Shaping a minibinder against a PTS lactose/cellobiose transporter subunit IIA

A protein surface that mixes greasy side chains with charged ones sets a binder a double problem. Covering nonpolar atoms is favorable, but any polar group that loses its water in the process needs a new partner. The mostly helical site considered here, on the PTS lactose/cellobiose transporter subunit IIA of Bombilactobacillus bombi, is such a surface, with methionine, leucine and isoleucine lying among acidic and basic residues. All structures and binding outcomes described here were computed, and none was measured.

Target sequence: MNDKLVSIAMNIILHAGDARKLISEAGDNIANLQLNKAEKKLQSAHESILLAHKAQTNLLQKEANGENIPYSILFNHAQDTLMATTTEFNCTKQLIKLVKTFIKNKQEEDIK

Starting binder sequence: SARRARRRRQVRRARSILRLIVRRRRKNGGKLTEEDREEIYEELEDLDESTALALASVVAAGLASLDEDEVLARFDALQ

This is the structural model for those sequences.
């Protein structure tokens, strides 16, 4: 019904999708111990997450300006998608930290 | 009926949008340009909410790495 709301929701979802692809590639890099590549992929994913947040802010600004924004299941789905993507991002950052700790502990063990 | 005809037009439009998304991401190494997004938004103007939700579900799953036929098959399964 509201074409602007559909476009905003899809904008959020498209940016989140870009981020999810990069996060998945960072996971592959971690599996191959290519931690510098993984970090670069996560930085690019973060940029896409920020663009999704910007799209969300545009809608909130319209509500603050007195526009009637009807309830939308699609917009709720878009917000859920962005939240899931952000969680995937944070989990992948923790995986890098874990792998770095394993490498450090292994190096210390090998010295003794 | 008019309802059936409208639904078929919605499904055709959504499939076209999915093809556009998949092809433009493949062209750009997995990302959409600003111009690609503007074109996609124009195509979304007449899509109803239920059809847009099905489209969004396929896109949100990060399925842009799948080939075009697989993306369309997953969308068709939601119809």
């Amino acid at each position: 019904m509201n074409d602007k709301l559909v476009s905003i929701a899809m904008n959020i979802i498209l940016h989140a999708g870009d981020a999810r692809k990069l996060i998945s590639e960072a996971g592959d890099n971690i599996a191959n111990l290519q931690l510098n590549k993984a970090e670069k992929k996560l930085q690019s994913a973060h940029e896409s997450i920020l663009l999704a947040h910007k799209a969300q802010t545009n809608l909130l600004q319209k509500e603050a300006n007195g526009e009637n924004i009807p309830y939308s299941i699609l917009f709720n789905h878009a917000q859920d998608t962005l939240m899931a993507t952000t969680t995937e991002f944070n989990c992948t950052k923790q995986l890098i930290k874990l792998v770095k700790t394993f490498i450090k502990n292994k190096q210390e063990e090998d010295i003794k | 009926s008019a309802r059936r005809a409208r639904r078929r037009r919605q499904v055709r439009r959504a499939r076209s949008i999915l093809r556009l998304i998949v092809r433009r991401r493949r062209k750009n190494g997995g990302k959409l340009t600003e111009e690609d997004r503007e074109e996609i938004y124009e195509e979304l103007e007449d899509l109803d909410e239920s059809t847009a939700l099905a489209l969004a579900s396929v896109v949100a799953a990060g399925l842009a790495s799948l080939d075009e036929d697989e993306v369309l098959a997953r969308f068709d399964a939601l119809q």

The starting design, a helical minibinder of 79 residues, could not be placed on the target with confidence. Each mutant was built on the best design so far and compared with it.

1. The first mutant carried Y41R, in the binder's second helix, and the predicted consequence for complex formation was a loss. The edit exchanged an aromatic ring for a flexible, positively charged side chain. Neither design had a reliable position on the target, so there were no contacts to explain the difference. The starting design was kept.

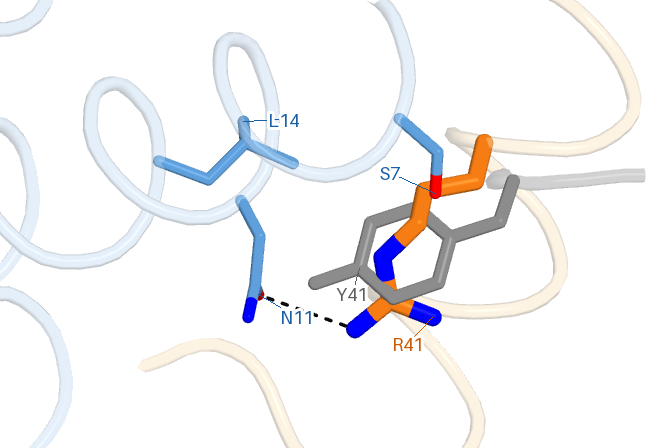
Close-up of Y41R beside target S7, N11 and L14, with the old side chain in gray, the new one in orange and the target's residues in blue. Only one of the repeated predictions is pictured each time, with dashes for its possible hydrogen bonds; the discussion ignores those that don't recur across predictions.

2. Upon I40V and Y41W, the complex was predicted to form less readily. These neighboring edits in the second helix shortened an aliphatic side chain and enlarged an aromatic one. The binding geometry remained uncertain, and the loss could not be assigned to either edit. Both were dropped.

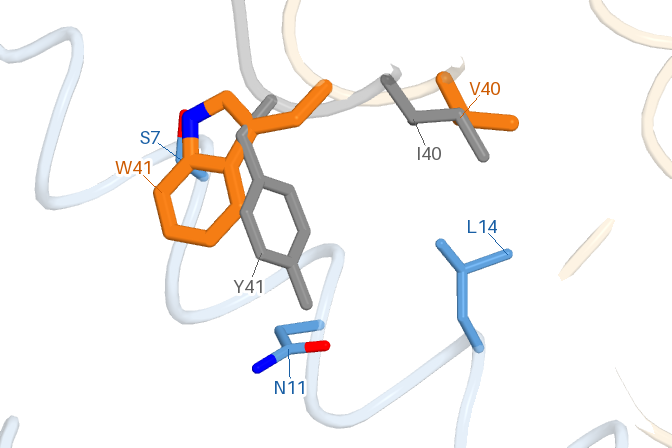
Close-up of Y41W and I40V, with target S7, N11 and L14.

3. The pair A60G and A64R was worth a look, because it improved predicted binding. The binder now took up a defined position on the target. G60, in the third helix, made a backbone hydrogen bond to target R20. R64, in the following loop, lay against target K21, S24 and E25, hydrogen-bonded to S24 and formed a salt bridge with target D28. Removing a methyl group may have let the backbone approach more closely, while arginine offered reach and a positive charge suited to an acidic patch. Either edit or both could have been responsible, and both were carried forward.

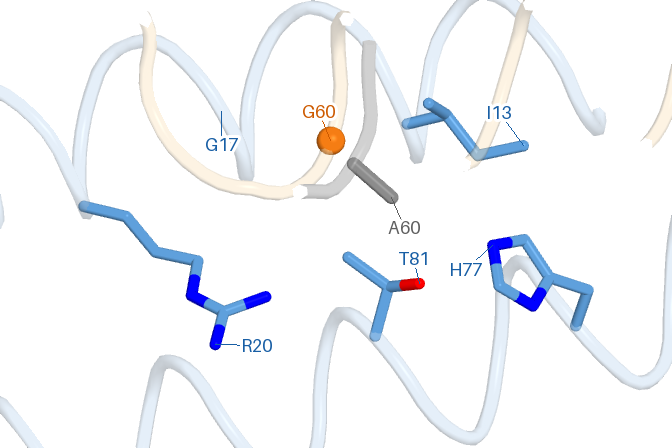
Close-up of A60G, with target I13, G17, R20, H77 and T81.

4. A52L, in the third helix, weakened predicted binding. The alanine had only grazed target M1 and L74, whereas the leucine rested firmly on L74. Elsewhere, binder R37 gained a salt bridge with target D18 and binder L53 reached L74, but binder Y41 left target S7 and binder E45 moved away from target D3. These changes suggest that the larger side chain shifted the whole binder, although they do not clearly explain the loss. A better local contact did not guarantee a better complex, and alanine stayed.

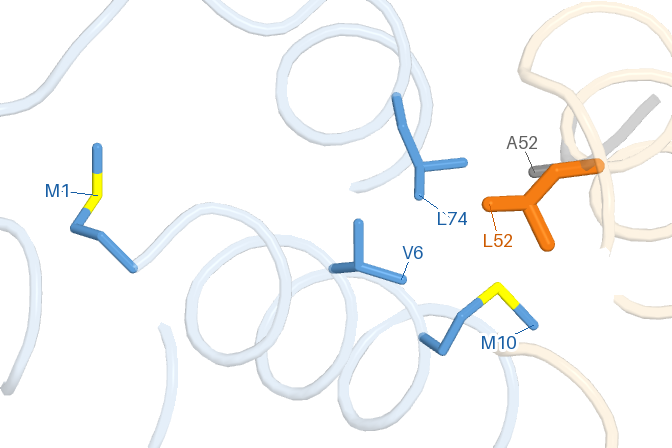
Close-up of A52L, with target M1, V6, M10 and L74.

5. Variant Y41L behaved as a compromised binder in the prediction. The tyrosine in the second helix had covered target S7, M10 and N11 and formed a hydrogen bond with N11. Leucine still touched M10 and N11, but it fell short of S7 and had no polar group for the hydrogen bond. Binder E49 also lost contact with target I73. In this setting the tyrosine's contacts apparently mattered more than the hydrogen bonds gained elsewhere, such as that from binder R25 to the backbone of target L14. The edit was not kept.

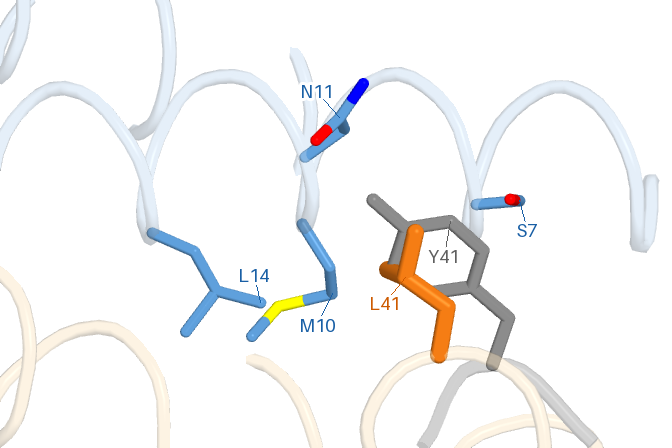
Close-up of Y41L, with target S7, M10, N11 and L14.

6. For S57Y with R64Q, the computed consequence was a loss. The complex no longer had a dependable geometry. S57, in the third helix, had just brushed target H77, and a tyrosine there may have been too bulky. In the loop, glutamine was shorter than arginine and lacked the charge for a salt bridge with target D28. Either change could have unsettled the interface, and both were discarded.

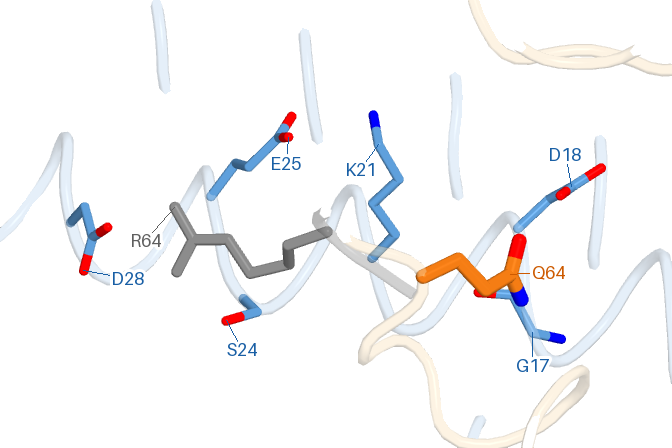
Close-up of R64Q, with the variant laid onto the earlier design's pose and target G17, D18, K21, S24, E25 and D28 drawn.

7. Upon V59Y, the modelled complex formed more readily. Valine at this third-helix position had touched only target L14. Tyrosine kept that contact, extended over target G17 and D18, and hydrogen-bonded to D18. Glycine leaves an open patch on a helix, so the likely explanation is that the ring covered this patch while its hydroxyl met the acid beyond. Binder R37 also gained a salt bridge with D18, while binder Y41 lost its contacts with target S7 and M10. This mutant became the best design so far.

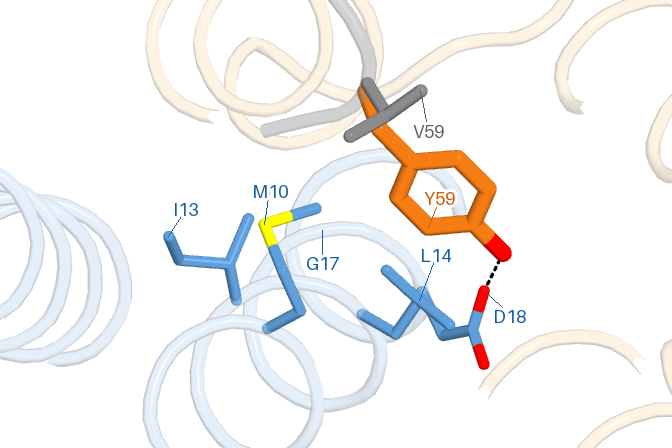
Close-up of V59Y, with target M10, I13, L14, G17 and D18.

8. L44Q with S57D deserved attention, because the pair impaired predicted binding. In the second helix, glutamine lay against target M10 as leucine had. In the third, aspartate skimmed target H77 as serine had. With so little change in contacts, the cost may have been chemical: an amide now faced a nonpolar methionine, and a new charge had no firm partner. The two effects could not be separated, and neither edit was kept.

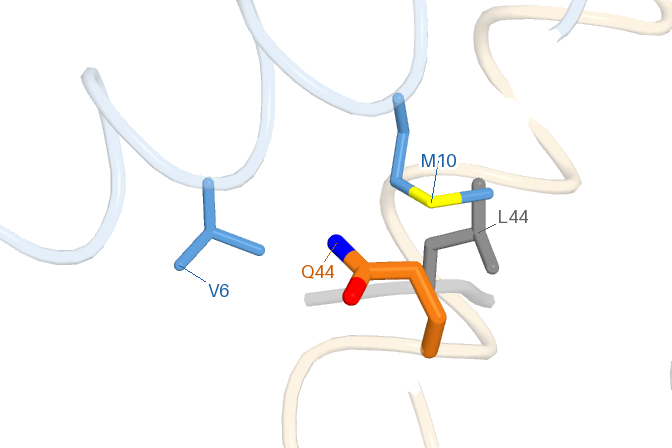
Close-up of L44Q, with target V6 and M10.

9. L44Y weakened binding in the model. The tyrosine still met target M10, and binder E49 picked up a contact with target M1, so lost contacts did not account for the result. Both replacements tried at position 44 brought a polar group without gaining a hydrogen bond to the target. This suggests that a compact, purely nonpolar side chain suited the methionine better. Leucine was retained.

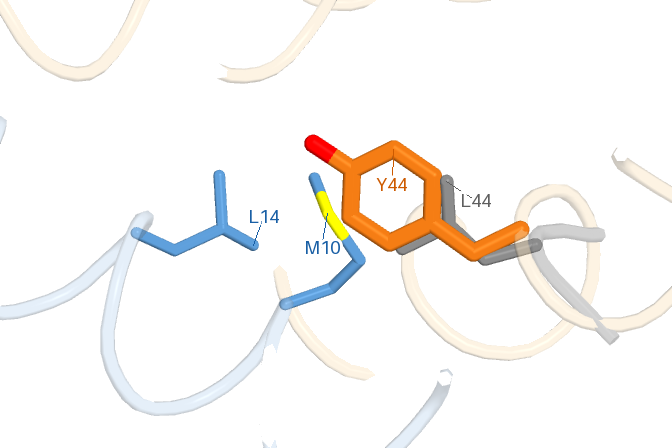
Close-up of L44Y, with target M10 and L14.

10. The variant with L53M and Y59K, both in the third helix, was predicted to behave as a severely compromised binder. It could no longer be positioned reliably. L53 had rested on target L74 and H77, and methionine preserved its nonpolar character but changed its shape. Lysine could in principle have paired with target D18, but it offered no flat ring to cover target L14 and G17. That was the more drastic substitution, although this mutant did not isolate it. Both edits were set aside.

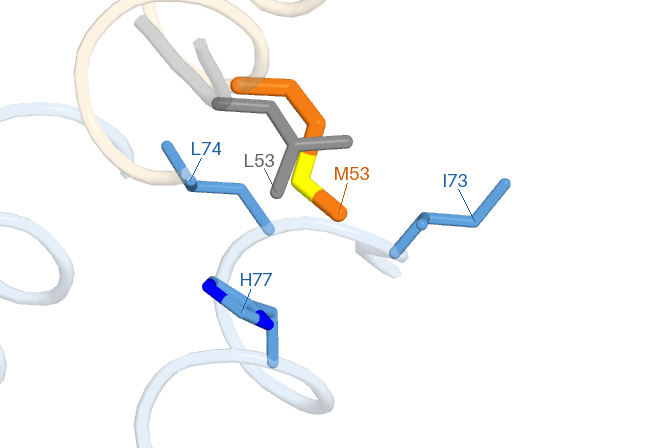
Close-up of L53M, with target I73, L74 and H77.

11. G30D and G62D were introduced together, and the predicted consequence was a large loss. The binder's placement again became uncertain. Both glycines sat in loops, with G30 lightly touching target K21 and G62 lightly touching target G17, R20 and K21. Acids might seem natural partners for those basic residues. However, glycine permits tight turns and close approaches that other residues resist, and one or both loops may have depended on that. The glycines stayed.

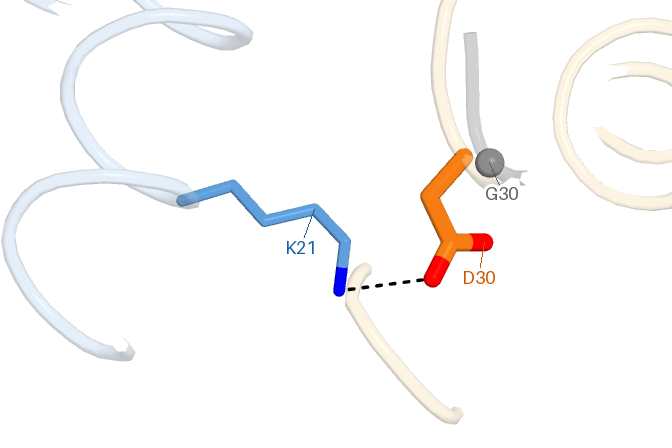
Close-up of G30D, with target K21.

12. Upon R25Y and E49L, the complex was expected to form far less readily. In the first helix, tyrosine kept the arginine's contact with target K21 but replaced its salt bridge to target D18 with a hydrogen bond. In the third helix, E49 had lain against target S72 and L74, hydrogen-bonding to S72 and to the backbone of target I73 and L74. Leucine gave up all of this and touched target M1 instead. A carboxylate is well suited to exposed backbone NH groups, which a hydrocarbon cannot satisfy. Binder R64 also lost contact with target K21 and E25. Either edit may have driven the loss, and neither was carried forward.

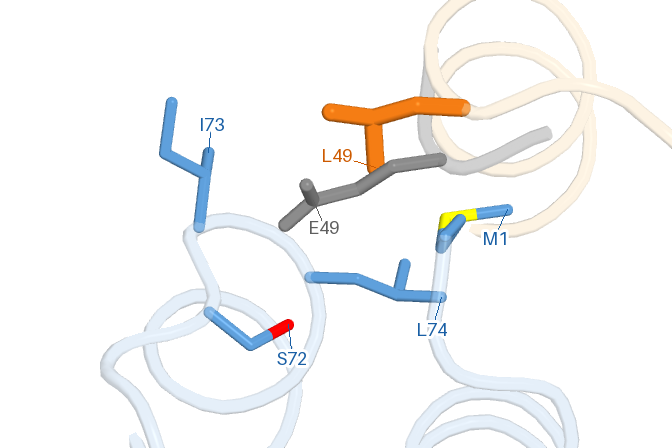
Close-up of E49L, with target M1, S72, I73 and L74.

13. Y41L, now tried with Y59 in place, merited a second look, because it improved predicted binding. Binder Y41 had been touching target N11 and L14 and hydrogen-bonding to N11. Leucine gave up the hydrogen bond but kept both contacts and added target M10. The same edit had been unfavorable in mutant 5, and the two backgrounds differed only by V59Y. Since that edit had already taken Y41 away from target S7 and M10, leucine plausibly had less to lose and a nonpolar contact to restore. This mutant became the best design so far.

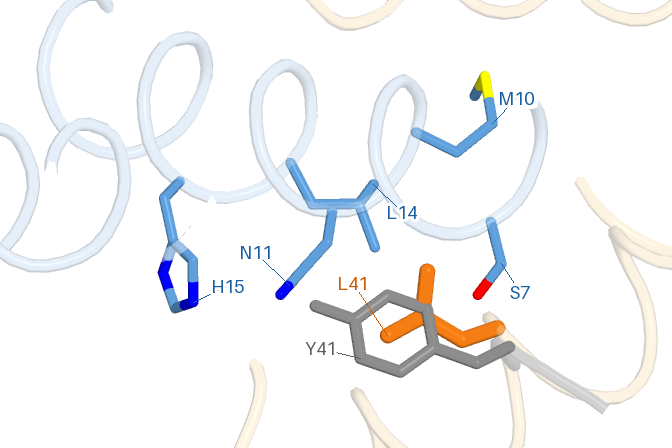
Close-up of Y41L, with target S7, M10, N11, L14 and H15.

14. E45K with Y59A greatly weakened predicted binding. E45, in the second helix, had made only glancing contact with target D3 and S7, and lysine found no lasting partner despite the nearby acid. Alanine at position 59 scarcely reached target L14 and G17 and lost the hydrogen bond to target D18. Binder R25 moved in toward G17 and D18, while binder L41 lost contact with target N11 and L14. The missing ring was the likelier cause, though this pair alone could not establish that. Both edits were dropped.

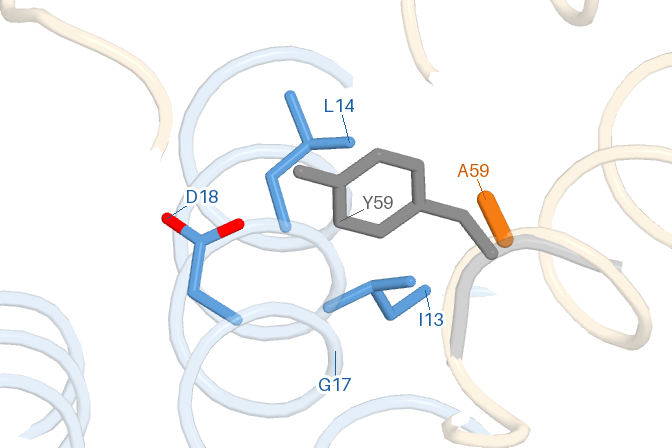
Close-up of Y59A, with target I13, L14, G17 and D18.

15. Variant L55A behaved as a heavily compromised binder in the computation. No trustworthy complex emerged, even though this third-helix leucine had made only marginal contact with target M10. So small a contact hardly explained the result. L55 may instead have helped hold the binder's own helices together, keeping other residues in position. Leucine was kept.

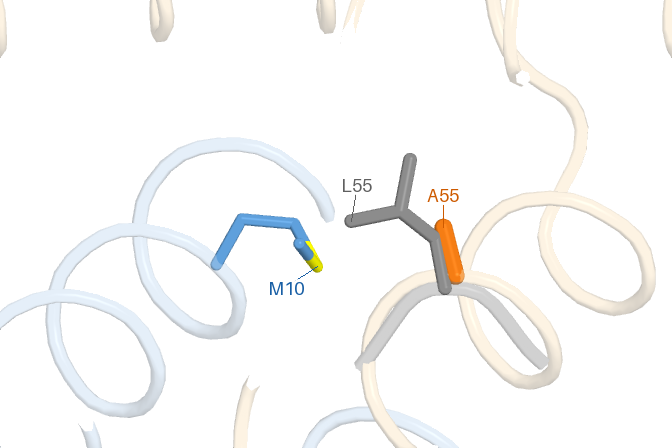
Close-up of L55A, with target M10.

16. For Y59A alone, the predicted consequence for complex formation was a large loss. The methyl group again only grazed target L14 and G17, and the hydrogen bond to target D18 disappeared. Binder I21 and R25 made new contacts nearby, but binder L41 left L14, and binder E49 lost its hydrogen bond to target S72 and its contact with target L74. Removing the tyrosine was therefore enough for a large loss without E45K, and the distant changes suggest that it helped seat the whole binder. The edit was not kept.

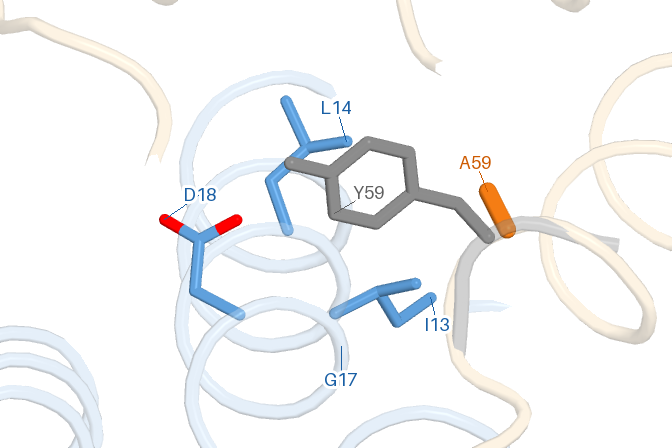
Close-up of Y59A, with target I13, L14, G17 and D18.

The best design overall was mutant 13, which carried Y41L, V59Y, A60G and A64R. It was predicted to bind far better than the starting design, with a confidently modelled interface.

Final binder sequence: SARRARRRRQVRRARSILRLIVRRRRKNGGKLTEEDREEILEELEDLDESTALALASVYGAGLRSLDEDEVLARFDALQ

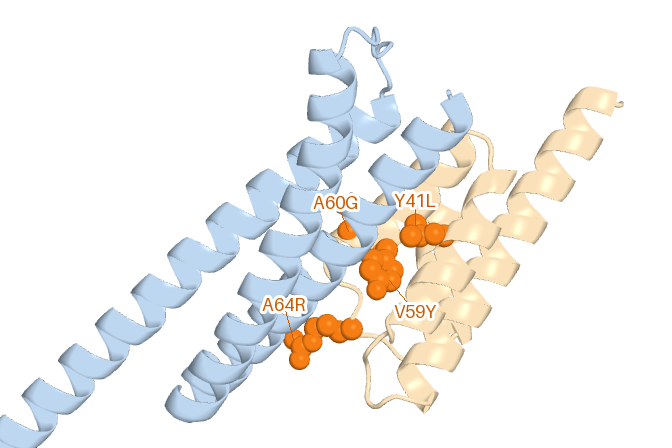
The whole final complex, with the target in pale blue, the binder in pale orange and the side chains that differ from the start as orange spheres.

For this target, the predictions favored a nonpolar center held between polar anchors. Target M10, I13 and L14 were met by binder L41, L44 and A56 together with Y59, while binder A52 and L53 covered target L74, and L53 also reached target H77. Position 59 gave the clearest lesson: it favored a tyrosine, whose ring lay across target L14 and G17 and whose hydroxyl reached target D18. Leucine was preferred at position 41 only once that tyrosine was present.

Around this center, the favored designs placed binder R25 and R37 against target D18, binder E49 against target S72 and the neighboring backbone, binder G60 near target R20, and binder R64 against target S24 and D28. Support for these individual choices was less direct, because they were changed only in pairs or, for R37, never changed. The predictions argued against trimming Y59 or L55 and against enlarging A52 or L44. With the same caution about paired edits, they also disfavored replacing the loop glycines with acids and exchanging the charged anchors for neutral side chains.